The target was the transcriptional regulator SbtR-like C-terminal domain-containing protein from Actinomycetota.

Target sequence: MENLSATVEDLLATQPPARALRTWFLRLADLIRIKHGLGDALNTATARDVIDATYAPVLGAIRRLLDAGEQAGELRPGLDESDVLLLMGCLWRVPAGTAGKAQADRLIDTVIHALRPA

Starting minibinder sequence: PMSEAEKFLSKLSDEDKKLVEAFVELYIASEDEPFFRALAKKVVFIVMKKHGVDDEEEAEKILKELEELLQ

A model of the two together, with the target as the first chain:
Amino acid sequence: MENLSATVEDLLATQPPARALRTWFLRLADLIRIKHGLGDALNTATARDVIDATYAPVLGAIRRLLDAGEQAGELRPGLDESDVLLLMGCLWRVPAGTAGKAQADRLIDTVIHALRPA
Amino acid sequence: PMSEAEKFLSKLSDEDKKLVEAFVELYIASEDEPFFRALAKKVVFIVMKKHGVDDEEEAEKILKELEELLQ
């Protein structure tokens, strides 16, 4: 648990919160695209311990980034971390290769823009 | 003769084998991503514990063997 928090804190120490959120999600998307079996394995998992070991730390990391963004005035208040994870799901559905990477960049920028305060 | 990792894998249900294989691959790919590397290790250790591997040193040894086997 502490190692997972340290990764997010390292990002926040070196980048403004909205950019840290962007960086974190692009890293997640890259890992998911390389490991196609990960989604299938999680979809069939029914054990509470596995779900807690995967989704809870991920949601906790997003929550920390969203709180930092709200506190810095970069992201609007009241954002739900599970909603943000669902929105970011588009990032690992893009094609492989250069065109897919460019598409992922455009998509994350669109989502981050939508999460900024009015 | 079977390694401890091969013995461990042979006991798994299809579901648990999918989990172990996917998360060991994530563990290998996440050498420079401490968040995801720790998460992957944790999932693999949950499956190990379910199958009687409770000792951390034994679990680490099996994980190292799994890394070598699945690389």
């Amino acid at each position: 648990m502490e190692n997972l928090s340290a990764t997010v804190e390292d990002l926040l120490a070196t980048q403004p919160p909205a950019r840290a959120l962007r960086t974190w999600f692009l890293r997640l998307a890259d890992l998911i695209r390389i490991k196609h079996g990960l989604g299938d394995a999680l979809n069939t998992a029914t054990a509470r311990d596995v779900i807690d070991a995967t989704y809870a730390p991920v949601l906790g990391a997003i929550r920390r980034l969203l709180d930092a963004g709200e506190q810095a005035g970069e992201l609007r208040p009241g954002l739900d971390e599970s909603d943000v994870l669902l929105l970011m799901g588009c990032l690992w559905r893009v094609p492989a290769g250069t065109a897919g990477k460019a598409q992922a960049d455009r998509l994350i920028d669109t989502v981050i823009h939508a999460l900024r305060p009015a | 003769p079977m390694s401890e990792a091969e013995k461990f894998l042979s006991k798994l249900s299809d579901e648990d084998k999918k989990l172990v294989e996917a998360f060991v691959e994530l563990y290998i790919a996440s050498e420079d991503e401490p968040f995801f590397r720790a998460l992957a290790k944790k999932v693999v250790f949950i499956v190990m514990k379910k199958h009687g591997v409770d000792d951390e040193e034994e679990a680490e040894k099996i994980l190292k063997e799994l890394e070598e086997l699945l690389q």

All structures and binding effects described here were predicted by computation, not observed in experiments.

## Step 1: Phe23Leu/Ala38Thr

Phe23Leu removed an aromatic ring from the binder's helix 2, and Ala38Thr added a branched, polar side chain to helix 3. The starting design, which served as the first baseline, had no reliable placement on the target, so neither old residue had assignable contacts. The variant ranked lower and was dropped. It too lacked a dependable pose, leaving the result unexplained.

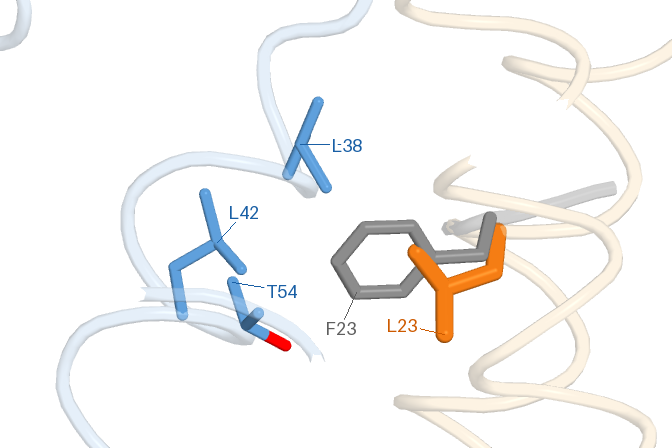
Phe23Leu with target Leu38, Leu42 and Thr54, showing the old side chain in gray, the new one in orange and target residues in blue. Here and below, any dashes link polar atoms that lie close in one sampled model; some don't hold up in repeat predictions, and the text doesn't count them.

## Step 2: Ile46Thr

Binder Ile46 in helix 3, likewise without known partners, became threonine, which is similarly branched but smaller and more polar. The predicted effect was negative, and the baseline stood. The binding mode remained uncertain and offered no structural reason.

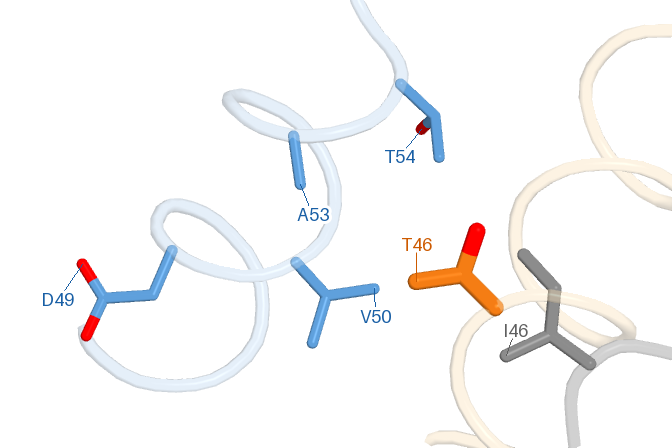
Ile46Thr with target Asp49, Val50, Ala53 and Thr54.

## Step 3: Leu26Gly/Pro34Gln/Phe35Met

These swaps removed the side chain of binder Leu26 in helix 2 and put flexible residues in place of Pro34 and Phe35 in helix 3, none of which had defined contacts. The combination ranked lower and was discarded. No credible pose emerged, and the effects of the swaps could not be separated.

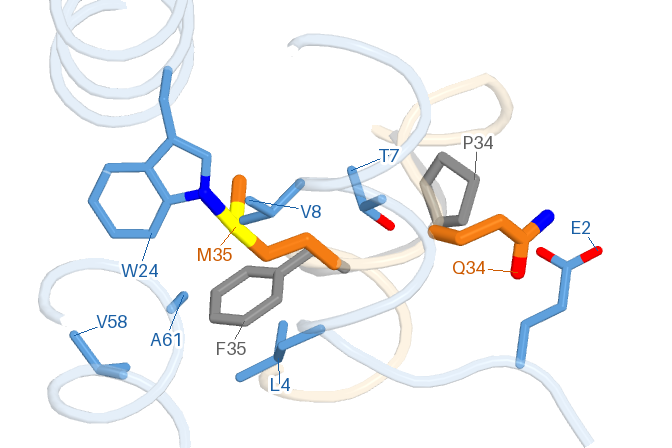
Phe35Met and Pro34Gln with target residues including Leu4, Thr7, Trp24 and Val58.

## Step 4: Phe36Tyr

A hydroxyl was added to the ring of binder Phe36 in helix 3, whose partners were also undetermined. The swap had a negative predicted effect, so phenylalanine stayed. Burying an unpaired hydroxyl is generally costly, but without a trustworthy complex that explanation was only conjecture.

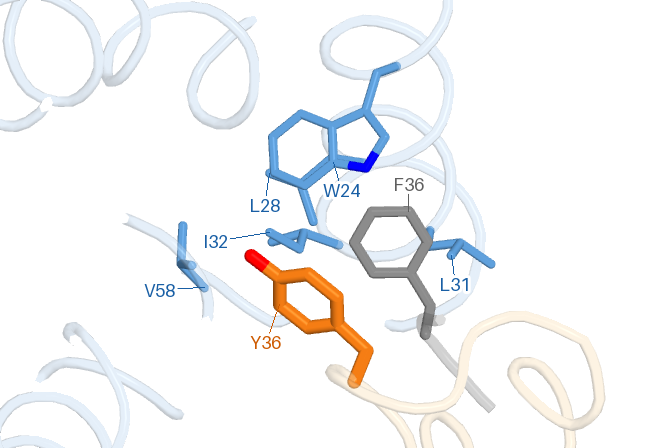
Phe36Tyr with target Trp24, Leu28, Leu31, Ile32 and Val58.

## Step 5: Glu15Asp/Val43Ala/Ile46Thr

This step shortened binder Glu15 in helix 2 and Val43 and Ile46 in helix 3, all without established contacts. The design ranked higher and became the baseline.

The binder now adopted a defined pose. Its Asp15 lay against target Thr44, its Ala43 grazed target Val50 and Thr54, and its Thr46 rested on target Asp49, Val50 and Ala53. Smaller side chains may have let the helices approach the target more closely. Since Ile46Thr alone had ranked lower, the gain evidently required at least one of the other swaps.

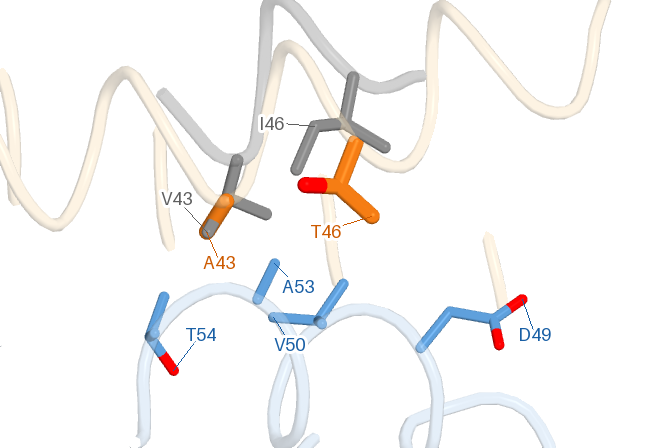
Ile46Thr and Val43Ala with target Asp49, Val50, Ala53 and Thr54.

## Step 6: Lys42Leu

Binder Lys42 in helix 3, which lay against target Ala53 and Pro57, became leucine. The predicted effect was positive, and the swap was kept. The leucine met target Thr54 instead. A compact hydrophobic side chain probably suited this uncharged stretch of target helix better than lysine, whose charged tip favors water.

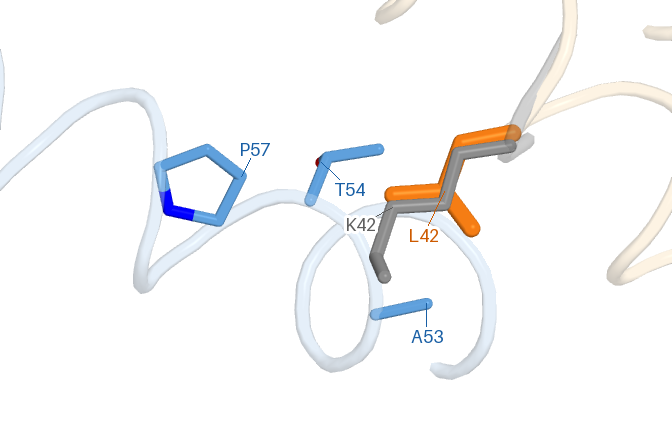
Lys42Leu with target Ala53, Thr54 and Pro57.

## Step 7: Leu26Val/Phe36Ile/Ala43Trp

Bulk was taken from binder positions 26 and 36 and added at 43. Binder Leu26 had touched target Leu31, Phe36 had covered target Trp24, Arg27, Leu28 and Leu31, and Ala43 had brushed target Val50 and Thr54. The variant ranked lower and was set aside.

The new Val26 met target Ile34 and Leu38, while Ile36 retained only target Leu31. Binder Trp43 reached target Leu31 and Val50 and hydrogen-bonded to Thr54. Nearby contacts shifted, with binder Phe35 and Leu39 both losing target Val58. The lost aromatic packing and this rearrangement may have outweighed the new hydrogen bond, though no single swap could be blamed.

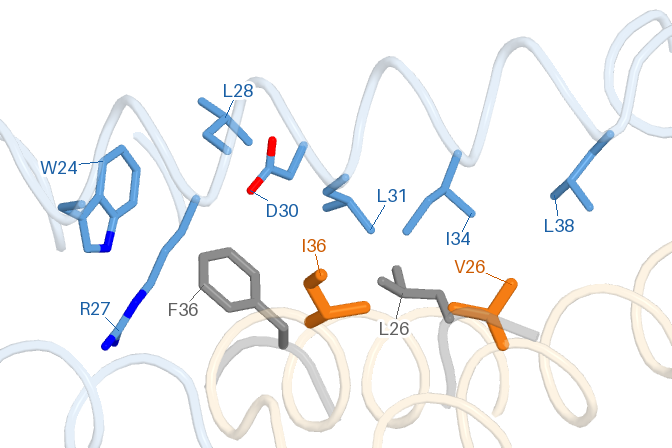
Phe36Ile and Leu26Val with target residues including Trp24, Arg27, Leu31, Ile34 and Leu38.

## Step 8: Lys41Arg/Ala43Gln

Both swaps fell in binder helix 3, where Lys41 had no persistent partner and Ala43 lightly touched target Val50 and Thr54. Their predicted effect was negative, and neither was retained. The binder could no longer be placed reliably. Glutamine may have crowded the interface, although arginine could also have contributed.

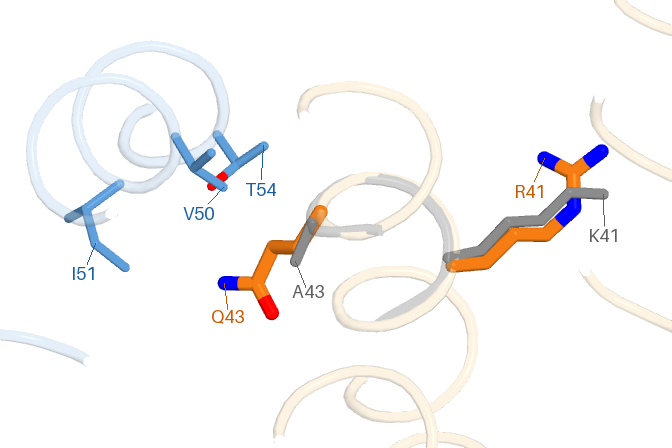
Ala43Gln and Lys41Arg with target Val50, Ile51 and Thr54.

## Step 9: Pro1Ser/Phe35Trp

The binder's terminal Pro1, which made no lasting contact, became serine. Its Phe35 in helix 3, seated among target Leu4, Thr7, Trp24, Val58 and Ala61, became tryptophan. The pair ranked higher and entered the baseline.

Tryptophan kept those partners, added target Val8 and hydrogen-bonded to the backbone of target Leu4, while serine remained unengaged. An indole offers both a broader ring surface and an NH donor, which plausibly suited this mostly nonpolar pocket. It was not, however, tested apart from Pro1Ser.

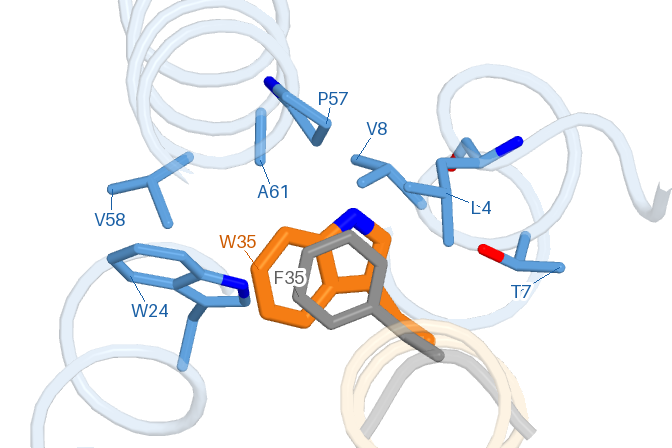
Phe35Trp with target residues including Leu4, Thr7, Val8, Trp24, Val58 and Ala61.

## Step 10: Pro34Gln

Glutamine replaced binder Pro34, which began helix 3 and leaned on target Thr7. The predicted effect was strongly negative, and proline stayed. The variant had no well-defined pose. Proline is often favorable in the first turn of a helix, and its rigidity may have positioned the binder's neighboring Trp35 and Phe36.

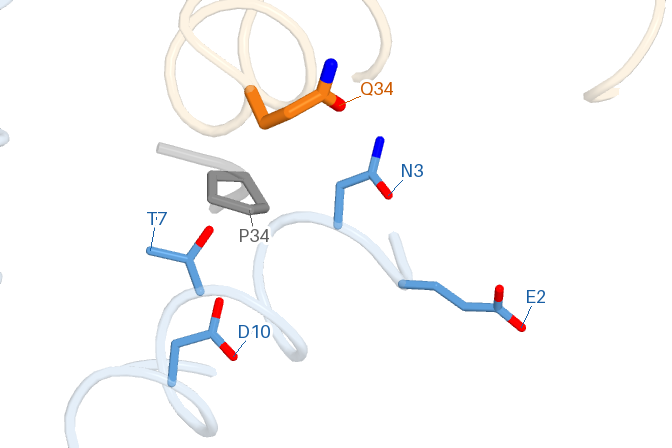
Pro34Gln with target Glu2, Asn3, Thr7 and Asp10.

## Step 11: Asp15Glu/Trp35Phe/Thr46Ile

These swaps restored starting residues. Binder Asp15 had touched target Ala41 and Thr44, Trp35 had filled its pocket, and binder Thr46 had met target Asp49, Val50 and Ala53. The design ranked far lower, leaving the baseline unchanged.

Glutamate lost target Ala41, while isoleucine kept threonine's partners. Phenylalanine gave up target Val8 and the hydrogen bond to target Leu4, though a backbone hydrogen bond to target Thr7 appeared. The result fitted a preference for tryptophan in the pocket, but any of the reversions could have contributed.

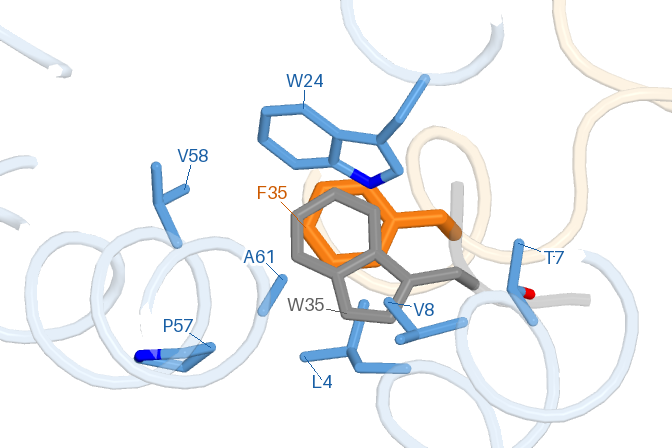
Trp35Phe with target residues including Leu4, Thr7, Val8 and Trp24.

## Step 12: Ala43Leu

Binder Ala43, now just skimming target Val50, was enlarged to leucine. This single swap ranked far lower and was rejected. With leucine there, the complex no longer had a dependable arrangement. Alanine's light contact probably marked a place where the helices passed closely, with little room for a larger group.

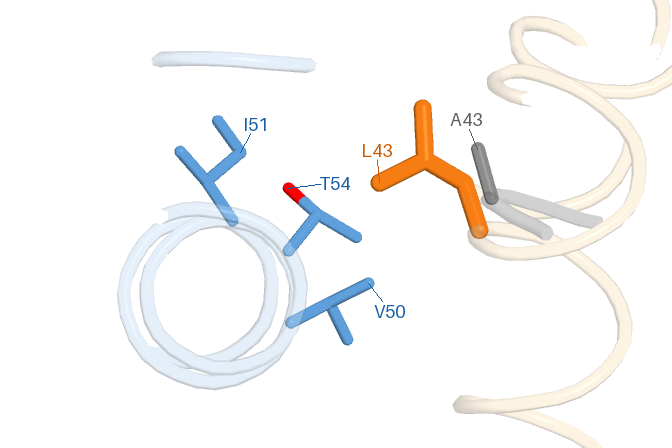
Ala43Leu with target Val50, Ile51 and Thr54.

## Step 13: Ala22Pro

Proline replaced binder Ala22, which sat within helix 2 against target Lys35 and Leu38. A large negative predicted effect followed, so alanine was retained.

Proline touched only target Leu38. Contacts shifted along the helix: binder Asp15 moved from target Ala41 and Thr44 to target Thr46, which binder Asp16 lost. Lacking a backbone NH, a proline in mid-helix probably distorted this part of the binding face.

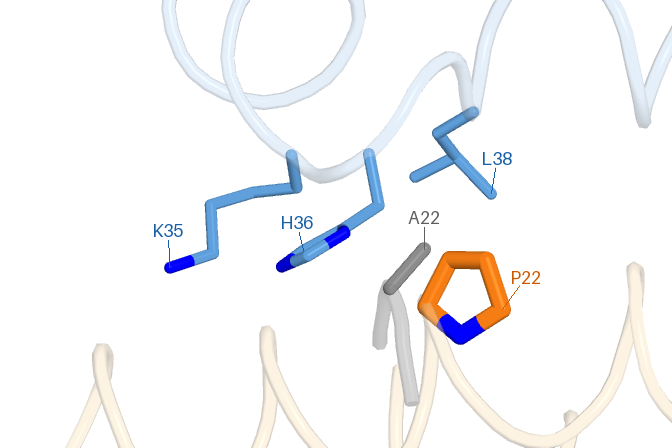
Ala22Pro with target Lys35, His36 and Leu38.

## Step 14: Trp35Thr/Leu42Phe/Ala43Tyr

This step moved aromatic bulk along binder helix 3. Trp35 had occupied the pocket around target Leu4 and Trp24, Leu42 had touched target Met1 and Thr54, and Ala43 had grazed target Val50. The variant ranked far lower and was abandoned. It had no convincing placement, perhaps because the pocket was emptied while the close approach near target Val50 was crowded.

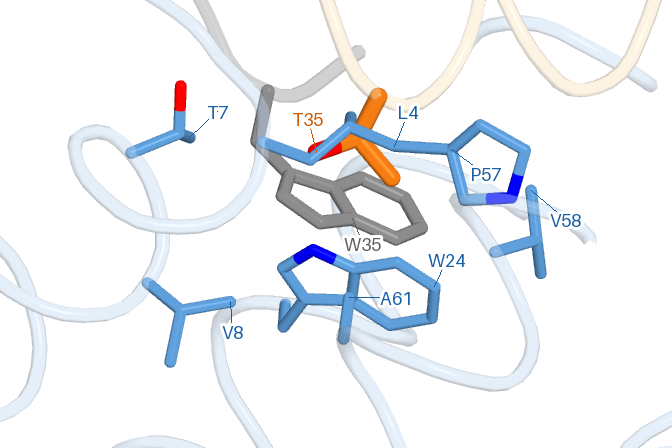
Trp35Thr with target residues including Leu4, Val8, Trp24 and Val58.

## Step 15: Leu26Phe/Asp54Ser

Binder Leu26 in helix 2, which rested on target Leu31, became phenylalanine, and binder Asp54, a loop residue without stable contacts, became serine. The predicted effect was positive, and both were carried forward.

The ring spanned target Leu31 and Ile34, binder Leu19 picked up target Ala41, and serine found no partner. Broader coverage of a hydrophobic patch was a plausible cause, although removing the loop's charge may also have mattered.

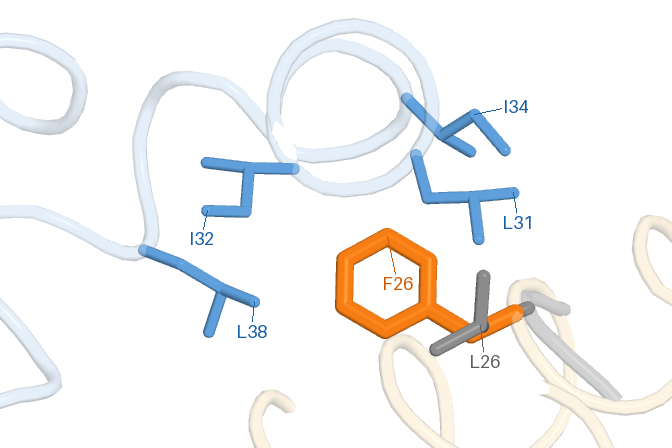
Leu26Phe with target Leu31, Ile32, Ile34 and Leu38.

## Step 16: Leu42Ala

Binder Leu42, in contact with target Thr54, was trimmed to alanine. The design ranked lower, so leucine remained. Alanine made only glancing contact with target Met1 and Thr54. Together with the earlier replacement of lysine, this suggested that the position needed reach as well as nonpolar character.

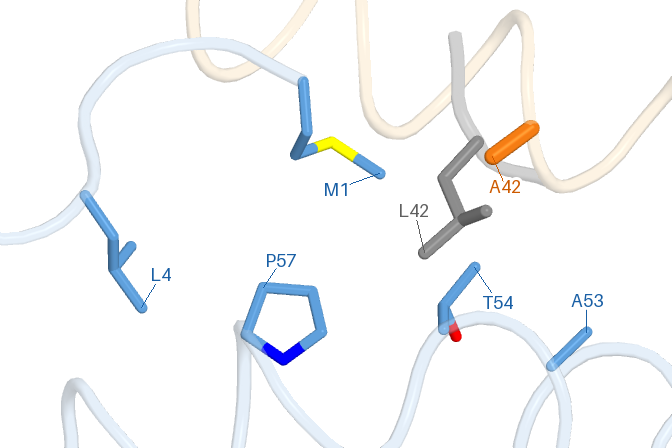
Leu42Ala with target Met1, Leu4, Ala53, Thr54 and Pro57.

## Step 17: Lys7Glu

This swap reversed the charge of binder Lys7, a helix 1 residue with no sustained target contact. It ranked higher and was adopted. Glutamate did not engage the target either, and binder Leu39 lost its contact with target Val58, so the contacts did not explain the gain.

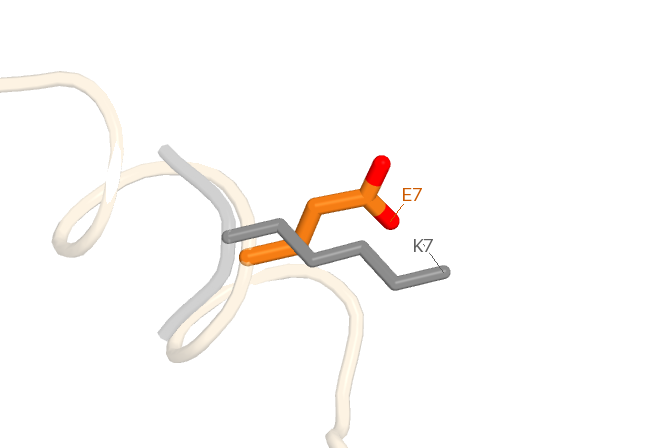
Lys7Glu, with no target residue close enough to be drawn.

## The resulting design and the target's preferences

The best design carried Pro1Ser/Lys7Glu/Glu15Asp/Leu26Phe/Phe35Trp/Lys42Leu/Val43Ala/Ile46Thr/Asp54Ser. It ranked far higher than the start and had a confidently predicted interface.

Final sequence: SMSEAEEFLSKLSDDDKKLVEAFVEFYIASEDEPWFRALAKLAVFTVMKKHGVSDEEEAEKILKELEELLQ

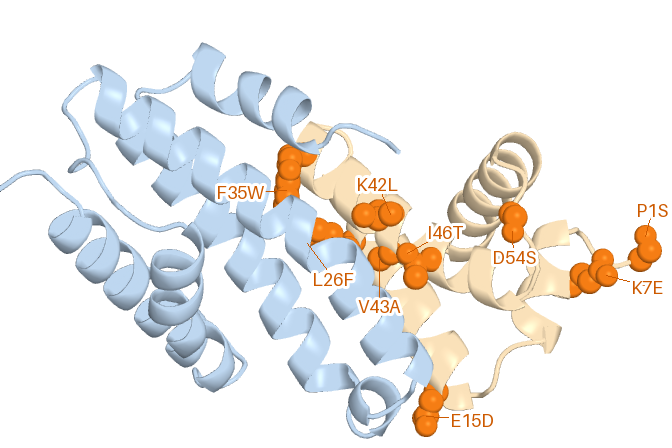
The whole final complex, with the target in pale blue, the binder in pale orange and side chains that differ from the start as orange spheres.

The predictions favored a hydrophobic face built from binder helices 2 and 3. At its aromatic core, binder Trp35 filled the target's Leu4 pocket and bonded to its backbone, Phe36 covered target Trp24, Arg27 and Leu28, and Phe23 and Phe26 shared target Leu31. Along binder helix 3, the preferred pattern was proline at 34, leucine at 42 joining Leu39 on target Thr54, and a small alanine at 43.

Polar contacts completed the modelled interface. Binder Asp16 and Ser30 hydrogen-bonded to target Thr46 and Arg27 respectively, and binder Glu33 and Lys50 formed salt bridges with target Arg27 and Asp49, though none of these was varied. The binder's short Asp15 and Thr46 were favored only in combination with other swaps.

The predictions disfavored shrinking the binder's residues at 26, 35 and 36, although that evidence came from combined swaps. Single swaps argued more directly against trimming Leu42 and, most strongly, against enlarging Ala43, replacing Pro34 or putting proline in the middle of helix 2.